Researcher: What surface does the binder cover on this target, a putative PIN domain nucleotide binding protein from Thermococcus?

The target sequence is MVPVINDIVFSEFLFHYIALKTGVSPFTIKKRGEIGKVILTEEPKDFLNQFHVLPTDDEVLEVSYGLIRKHNLLPNDAIILATCLVFEVRNFGTLDSDLKQAGEKEGLNVLP

The starting minibinder is SSEAVRRLIRQIRKFARMAKENNLYVLRGFLVFFARIRGAFEDPELQQAVSEVIRELKEAIKEKEEEEEKES

Folding the sequences together gives this model.
Amino acid sequence: MVPVINDIVFSEFLFHYIALKTGVSPFTIKKRGEIGKVILTEEPKDFLNQFHVLPTDDEVLEVSYGLIRKHNLLPNDAIILATCLVFEVRNFGTLDSDLKQAGEKEGLNVLP
Amino acid sequence: SSEAVRRLIRQIRKFARMAKENNLYVLRGFLVFFARIRGAFEDPELQQAVSEVIRELKEAIKEKEEEEEKES
Repeated sequence: MVPVINDIVFSEFLFHYIALKTGVSPFTIKKRGEIGKVILTEEPKDFLNQFHVLPTDDEVLEVSYGLIRKHNLLPNDAIILATCLVFEVRNFGTLDSDLKQAGEKEGLNVLP
Repeated sequence: SSEAVRRLIRQIRKFARMAKENNLYVLRGFLVFFARIRGAFEDPELQQAVSEVIRELKEAIKEKEEEEEKES
């Protein structure tokens, strides 16, 4: 019953969390030298620790490379999709039409 | 457990509320994130909560986009 993500989704949350707390791009916060001040509290870690992080192992990477070729995917999307295929996670969430089409072609239940 | 589910829903709703009070950059980022994790949840209450926040963020984005169009 523990929800799953991978390291790409983990990383994306932290990126968006920095923007959420500051109202500006994380690139701007990095330029100011202030990333550590934004990630000072345990809030984002406490949230992410409720997920099981599936590993990006050699099999995931090999599958992702094929998905890039087959579906014209950018690498992070391909790794997320490959993780679902390798670990047999049937539900896949995206709002991107190319990634939705790729997920459906690979046999996943793609959620809007 | 029930307590774990309620805690996760509270955190999701908190992040969504903060995003709705923010600019389009933050709003769009969290919409993408919530869409990505929607499939991670098997608990129906969590699924419902995430679906609700996705709808709310879409509405907030539409409103802010319309506001920016009027100002241009």

Modeller: It covers a largely hydrophobic helical face, including target F13, H16, Y17, L20 and F47, along with nearby acidic residues and loops, mainly using its first two helices. All structures and outcomes here are computed, and none is measured.

Researcher: In the binder's first helix, A4 only grazes target Q50. What does A4G do?

Modeller: The variant is about as likely to bind, by the model. Glycine still grazes Q50, so the methyl group probably adds little.

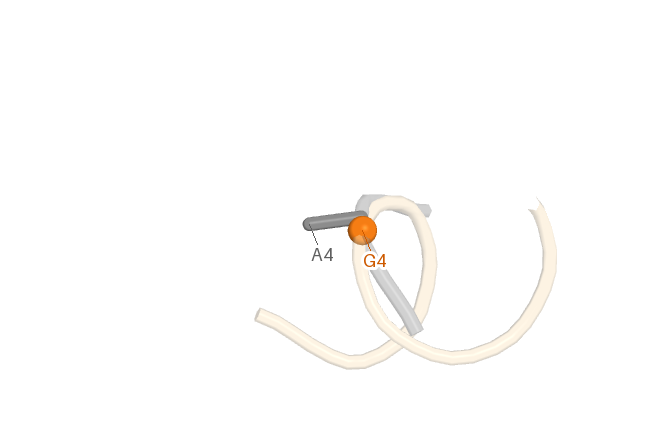
A4G, with no target residue near enough to draw; close-ups show the old side chain in gray, the new in orange and target residues in blue. Throughout, dashed lines are the polar contacts of just the one model drawn; the discussion ignores those that don't recur across predictions.

Researcher: Binder R7, on the same helix, forms a salt bridge with target D46. What about R7N?

Modeller: The score is essentially unchanged. Asparagine gives up the bridge and just brushes target Q50, suggesting that this ion pair is dispensable.

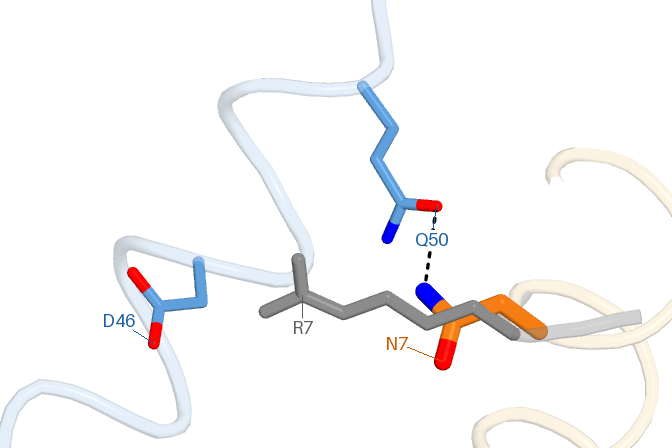
R7N with target D46 and Q50.

Researcher: Binder A19, also in the first helix, lightly touches target L20. How does A19K fare?

Modeller: It is far less likely to bind, by the model. Lysine finds no lasting partner, and binder I12, N22 and R38 lose contacts with target F47, L20 and L111, respectively. Such scattered losses suggest that the long side chain disturbs how the binder sits.

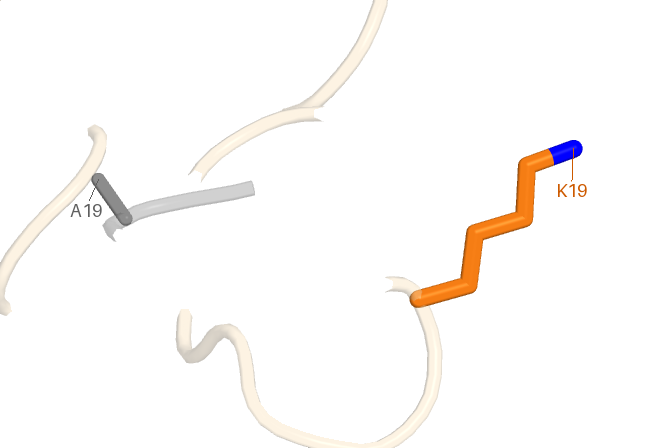
A19K, with the old binder laid onto the new pose and no target residue near enough to draw.

Researcher: In the second helix, binder I37 skims target I5, V9 and F51. And I37M?

Modeller: That variant is inferior by the score. Methionine settles against F51, but binder F33 loses target V9 and F47. The new contact may come at the expense of neighboring packing.

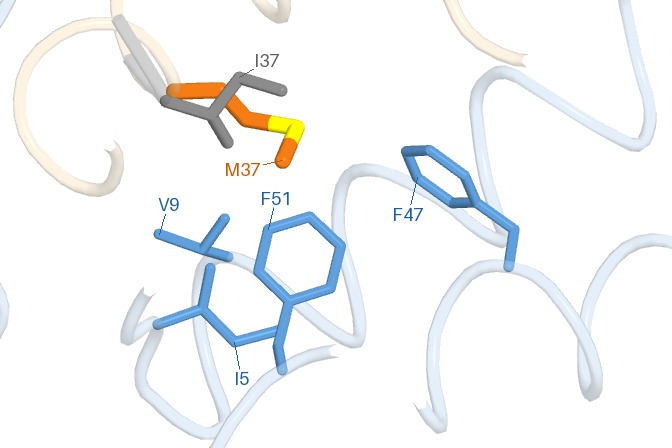
I37M with target I5, V9, F47 and F51.

Researcher: Binder I12, in the first helix, rests against target F47. What happens with I12Y?

Modeller: The model makes binding much less likely. Tyrosine reaches both F47 and target F51, so the contacts don't explain the drop. Perhaps the ring is too bulky for this position.

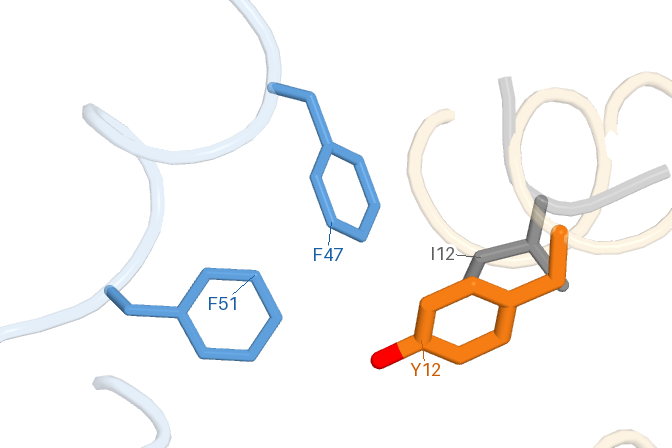
I12Y with target F47 and F51.

Researcher: Binder F30, in the second helix, nestles against target F13, H16, Y17 and L20. What of F30Y?

Modeller: By the score, it is inferior. Tyrosine keeps H16 and L20 and hydrogen bonds to the Y17 backbone, but no longer lies against F13 or Y17. Its hydroxyl may be costly to bury in this greasy patch.

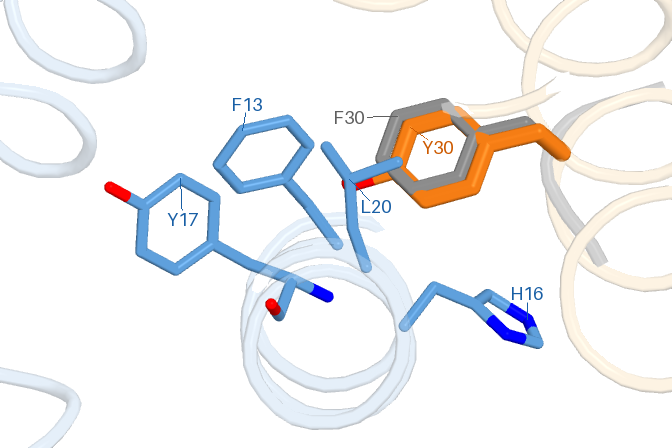
F30Y with target F13, H16, Y17 and L20.

Researcher: At the end of the second helix, binder A40 lies against target P3. What does A40S give?

Modeller: A variant that is more likely to bind, by the model, and it becomes the working design. Serine trades the P3 contact for a hydrogen bond to the backbone of target V4. A small hydroxyl plausibly satisfies that loop backbone without crowding it.

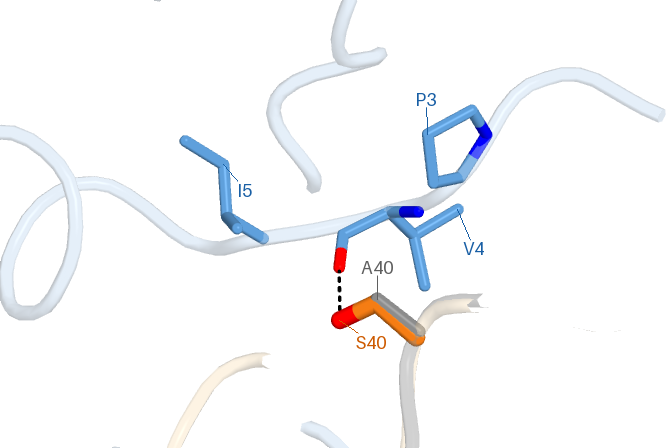
A40S with target P3, V4 and I5.

Researcher: With S40 in place, what about A19W, replacing the binder alanine that grazes target L20?

Modeller: It is far inferior by the score. Tryptophan still only grazes L20. Contacts shift nearby: binder N22 loses its hydrogen bond to the L20 backbone, and binder Y25 leaves target S25 and P26 for F15. Given the lysine result, this position seems to lack room for large side chains.

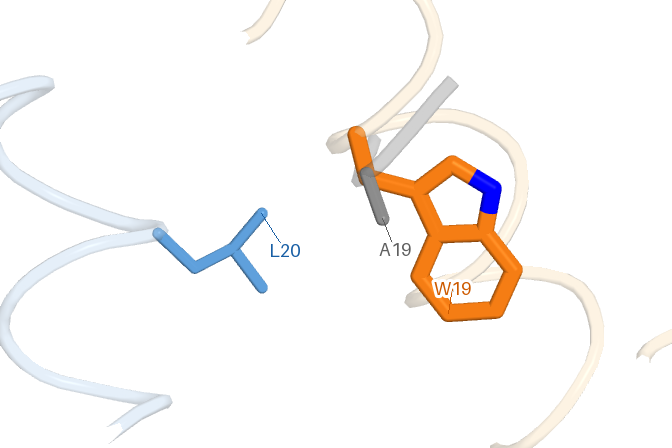
A19W with target L20.

Researcher: Binder G39, in the second helix, has faint contact with target N91, F92, G93 and L111. And G39L?

Modeller: Binding becomes less likely, by the model. Leucine meets target V4 and F92, but binder R38 loses its hydrogen bond to the target P112 backbone. Glycine may let the helix approach these strands more closely.

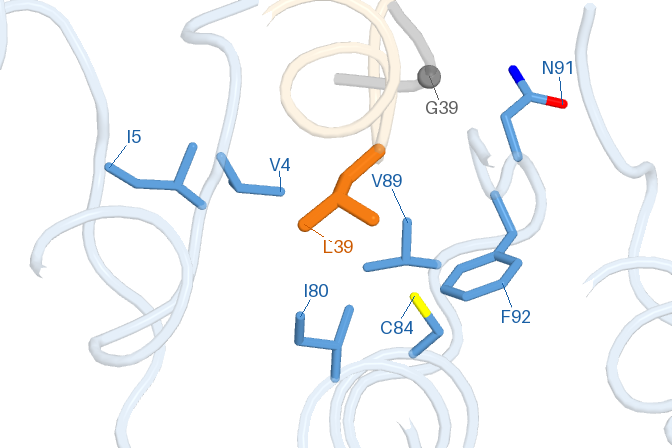
G39L with target V4, I5, I80, C84, V89, N91 and F92.

Researcher: Earlier in that helix, the backbone of binder G29 hydrogen bonds to target H16. How does G29E compare?

Modeller: It scores as inferior to the working design. Glutamate both hydrogen bonds to H16 and leans on it, so the contacts offer no clear reason. Fitting a charged group where the backbone came so close may carry a cost.

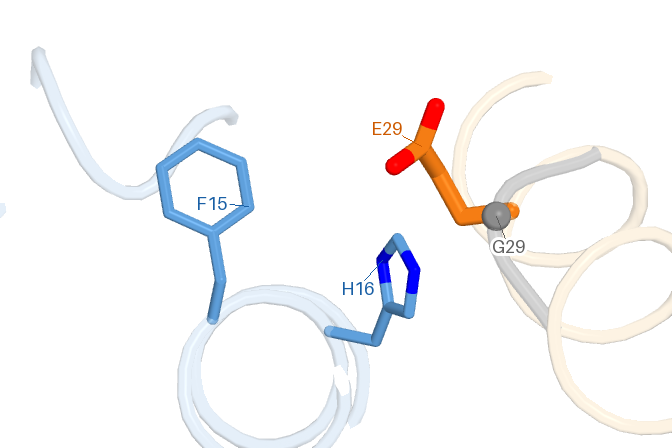
G29E with target F15 and H16.

Researcher: In the working design, binder R7 only skims target D46 and Q50. What does R7S change?

Modeller: The predicted chance of binding stays about level. Serine keeps a faint touch on Q50. As with asparagine, the positive charge appears unnecessary.

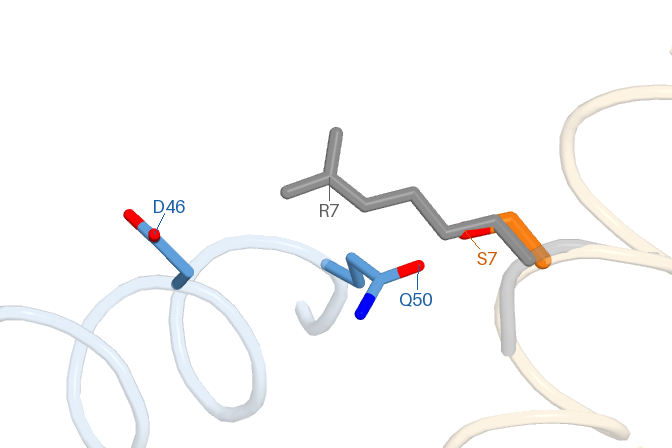
R7S with target D46 and Q50.

Researcher: Binder M18, in the first helix, leans on target L20. What about M18K?

Modeller: The score hardly separates them. Lysine keeps the L20 contact, probably through its hydrocarbon stem, and its charge is tolerated near the like charge of target K21.

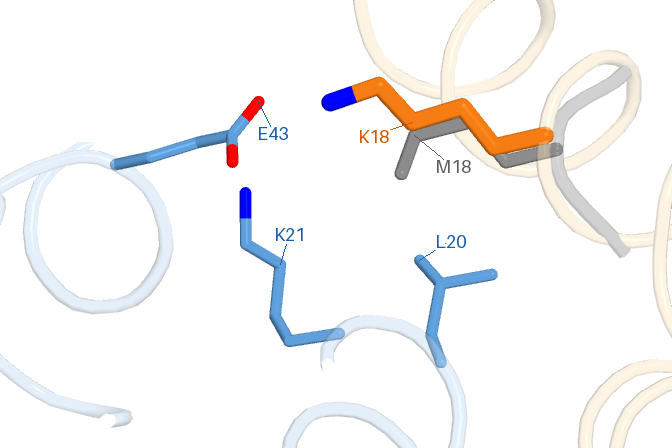
M18K with target L20, K21 and E43.

Researcher: And F30I, replacing the binder ring that meets target F13, H16, Y17 and L20?

Modeller: By the model, it is about as likely to bind. Isoleucine retains only H16 and L20, while binder Y25 and V26 gain target V24 and G23. These gains may compensate. Losing the F13 and Y17 packing is thus unlikely to explain the tyrosine result alone.

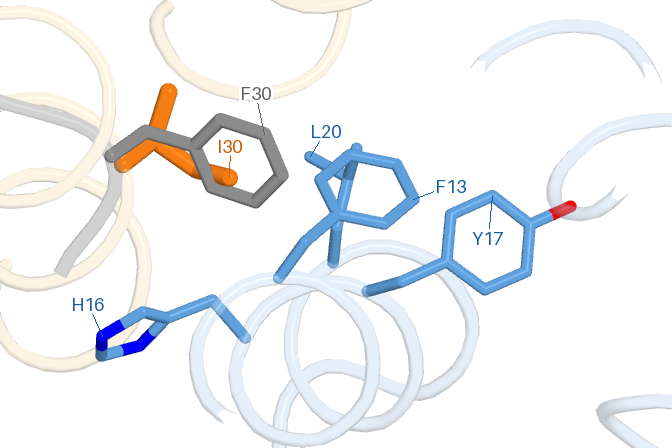
F30I with target F13, H16, Y17 and L20.

Researcher: What does M18D do to the binder methionine's contact with target L20?

Modeller: The variant comes out roughly even by the score, and aspartate still meets L20. With either charge accepted, this position is probably partly exposed to solvent.

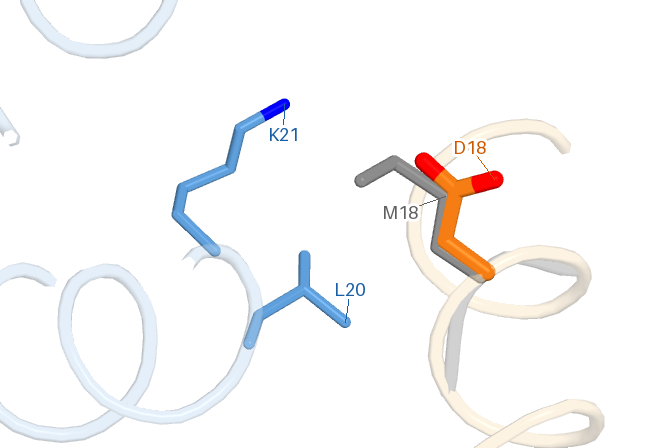
M18D with target L20 and K21.

Researcher: Binder S40 hydrogen bonds to the target V4 backbone. How about S40N?

Modeller: That mutation leaves the design less likely to bind, by the model. Asparagine keeps the hydrogen bond and also presses against V4, but binder R38 loses target L111. The larger side chain may nudge this end of the helix out of place.

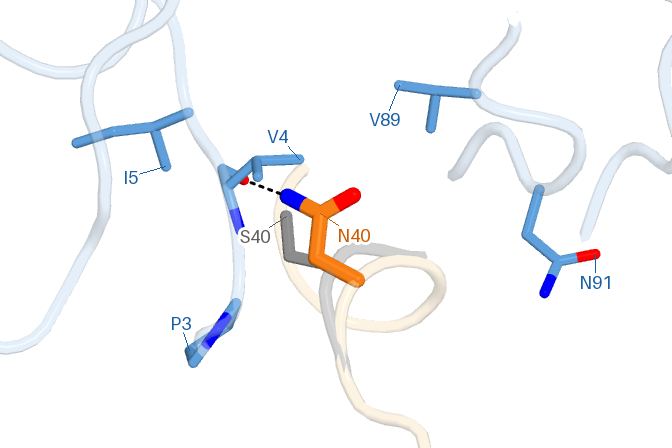
S40N with target P3, V4, I5, V89 and N91.

Researcher: Binder F30 still sits against target F13, H16, Y17 and L20. What comes of F30W?

Modeller: It is superior by the score and becomes the working design. Tryptophan keeps all those partners and hydrogen bonds to the H16 backbone. Binder F33 gains target H16, though binder G29 loses its hydrogen bond there. The broad ring likely covers the patch well while placing its NH within reach of an acceptor.

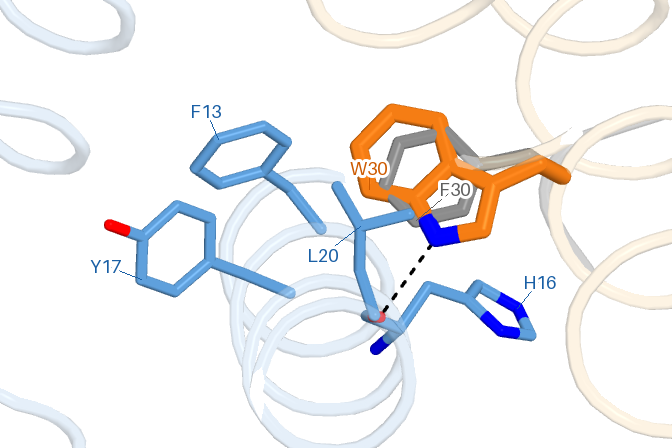
F30W with target F13, H16, Y17 and L20.

Researcher: Which design is best overall?

Modeller: The one carrying A40S/F30W, which is more likely to bind than the start, by the model, and has a confidently predicted interface.

Its sequence is SSEAVRRLIRQIRKFARMAKENNLYVLRGWLVFFARIRGSFEDPELQQAVSEVIRELKEAIKEKEEEEEKES

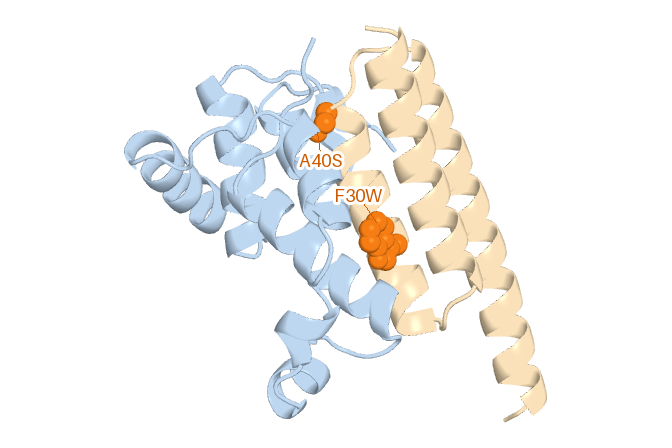
The final complex, with the target pale blue, the binder pale orange and side chains that differ from the start as orange spheres.

Researcher: So what does this target want from a binder?

Modeller: The predictions favor an aromatic core, with binder F15, W30 and F33 covering target F13, H16, Y17, L20 and F47. Around it, binder K14 pairs with target E43, binder R36 with target E12 and D77, and binder R38 holds target L111 and P112. Of these binder positions, only 30 is varied: tryptophan does best, isoleucine matches phenylalanine, and tyrosine falls behind. At binder position 40, the model prefers a small hydroxyl that reaches the target V4 backbone.

Binder positions 4, 7 and 18 tolerate the changes tried. The predictions favor keeping binder A19, G29 and G39 small and retaining isoleucine at 12 and 37. Avoid adding bulk there, even when it creates new contacts.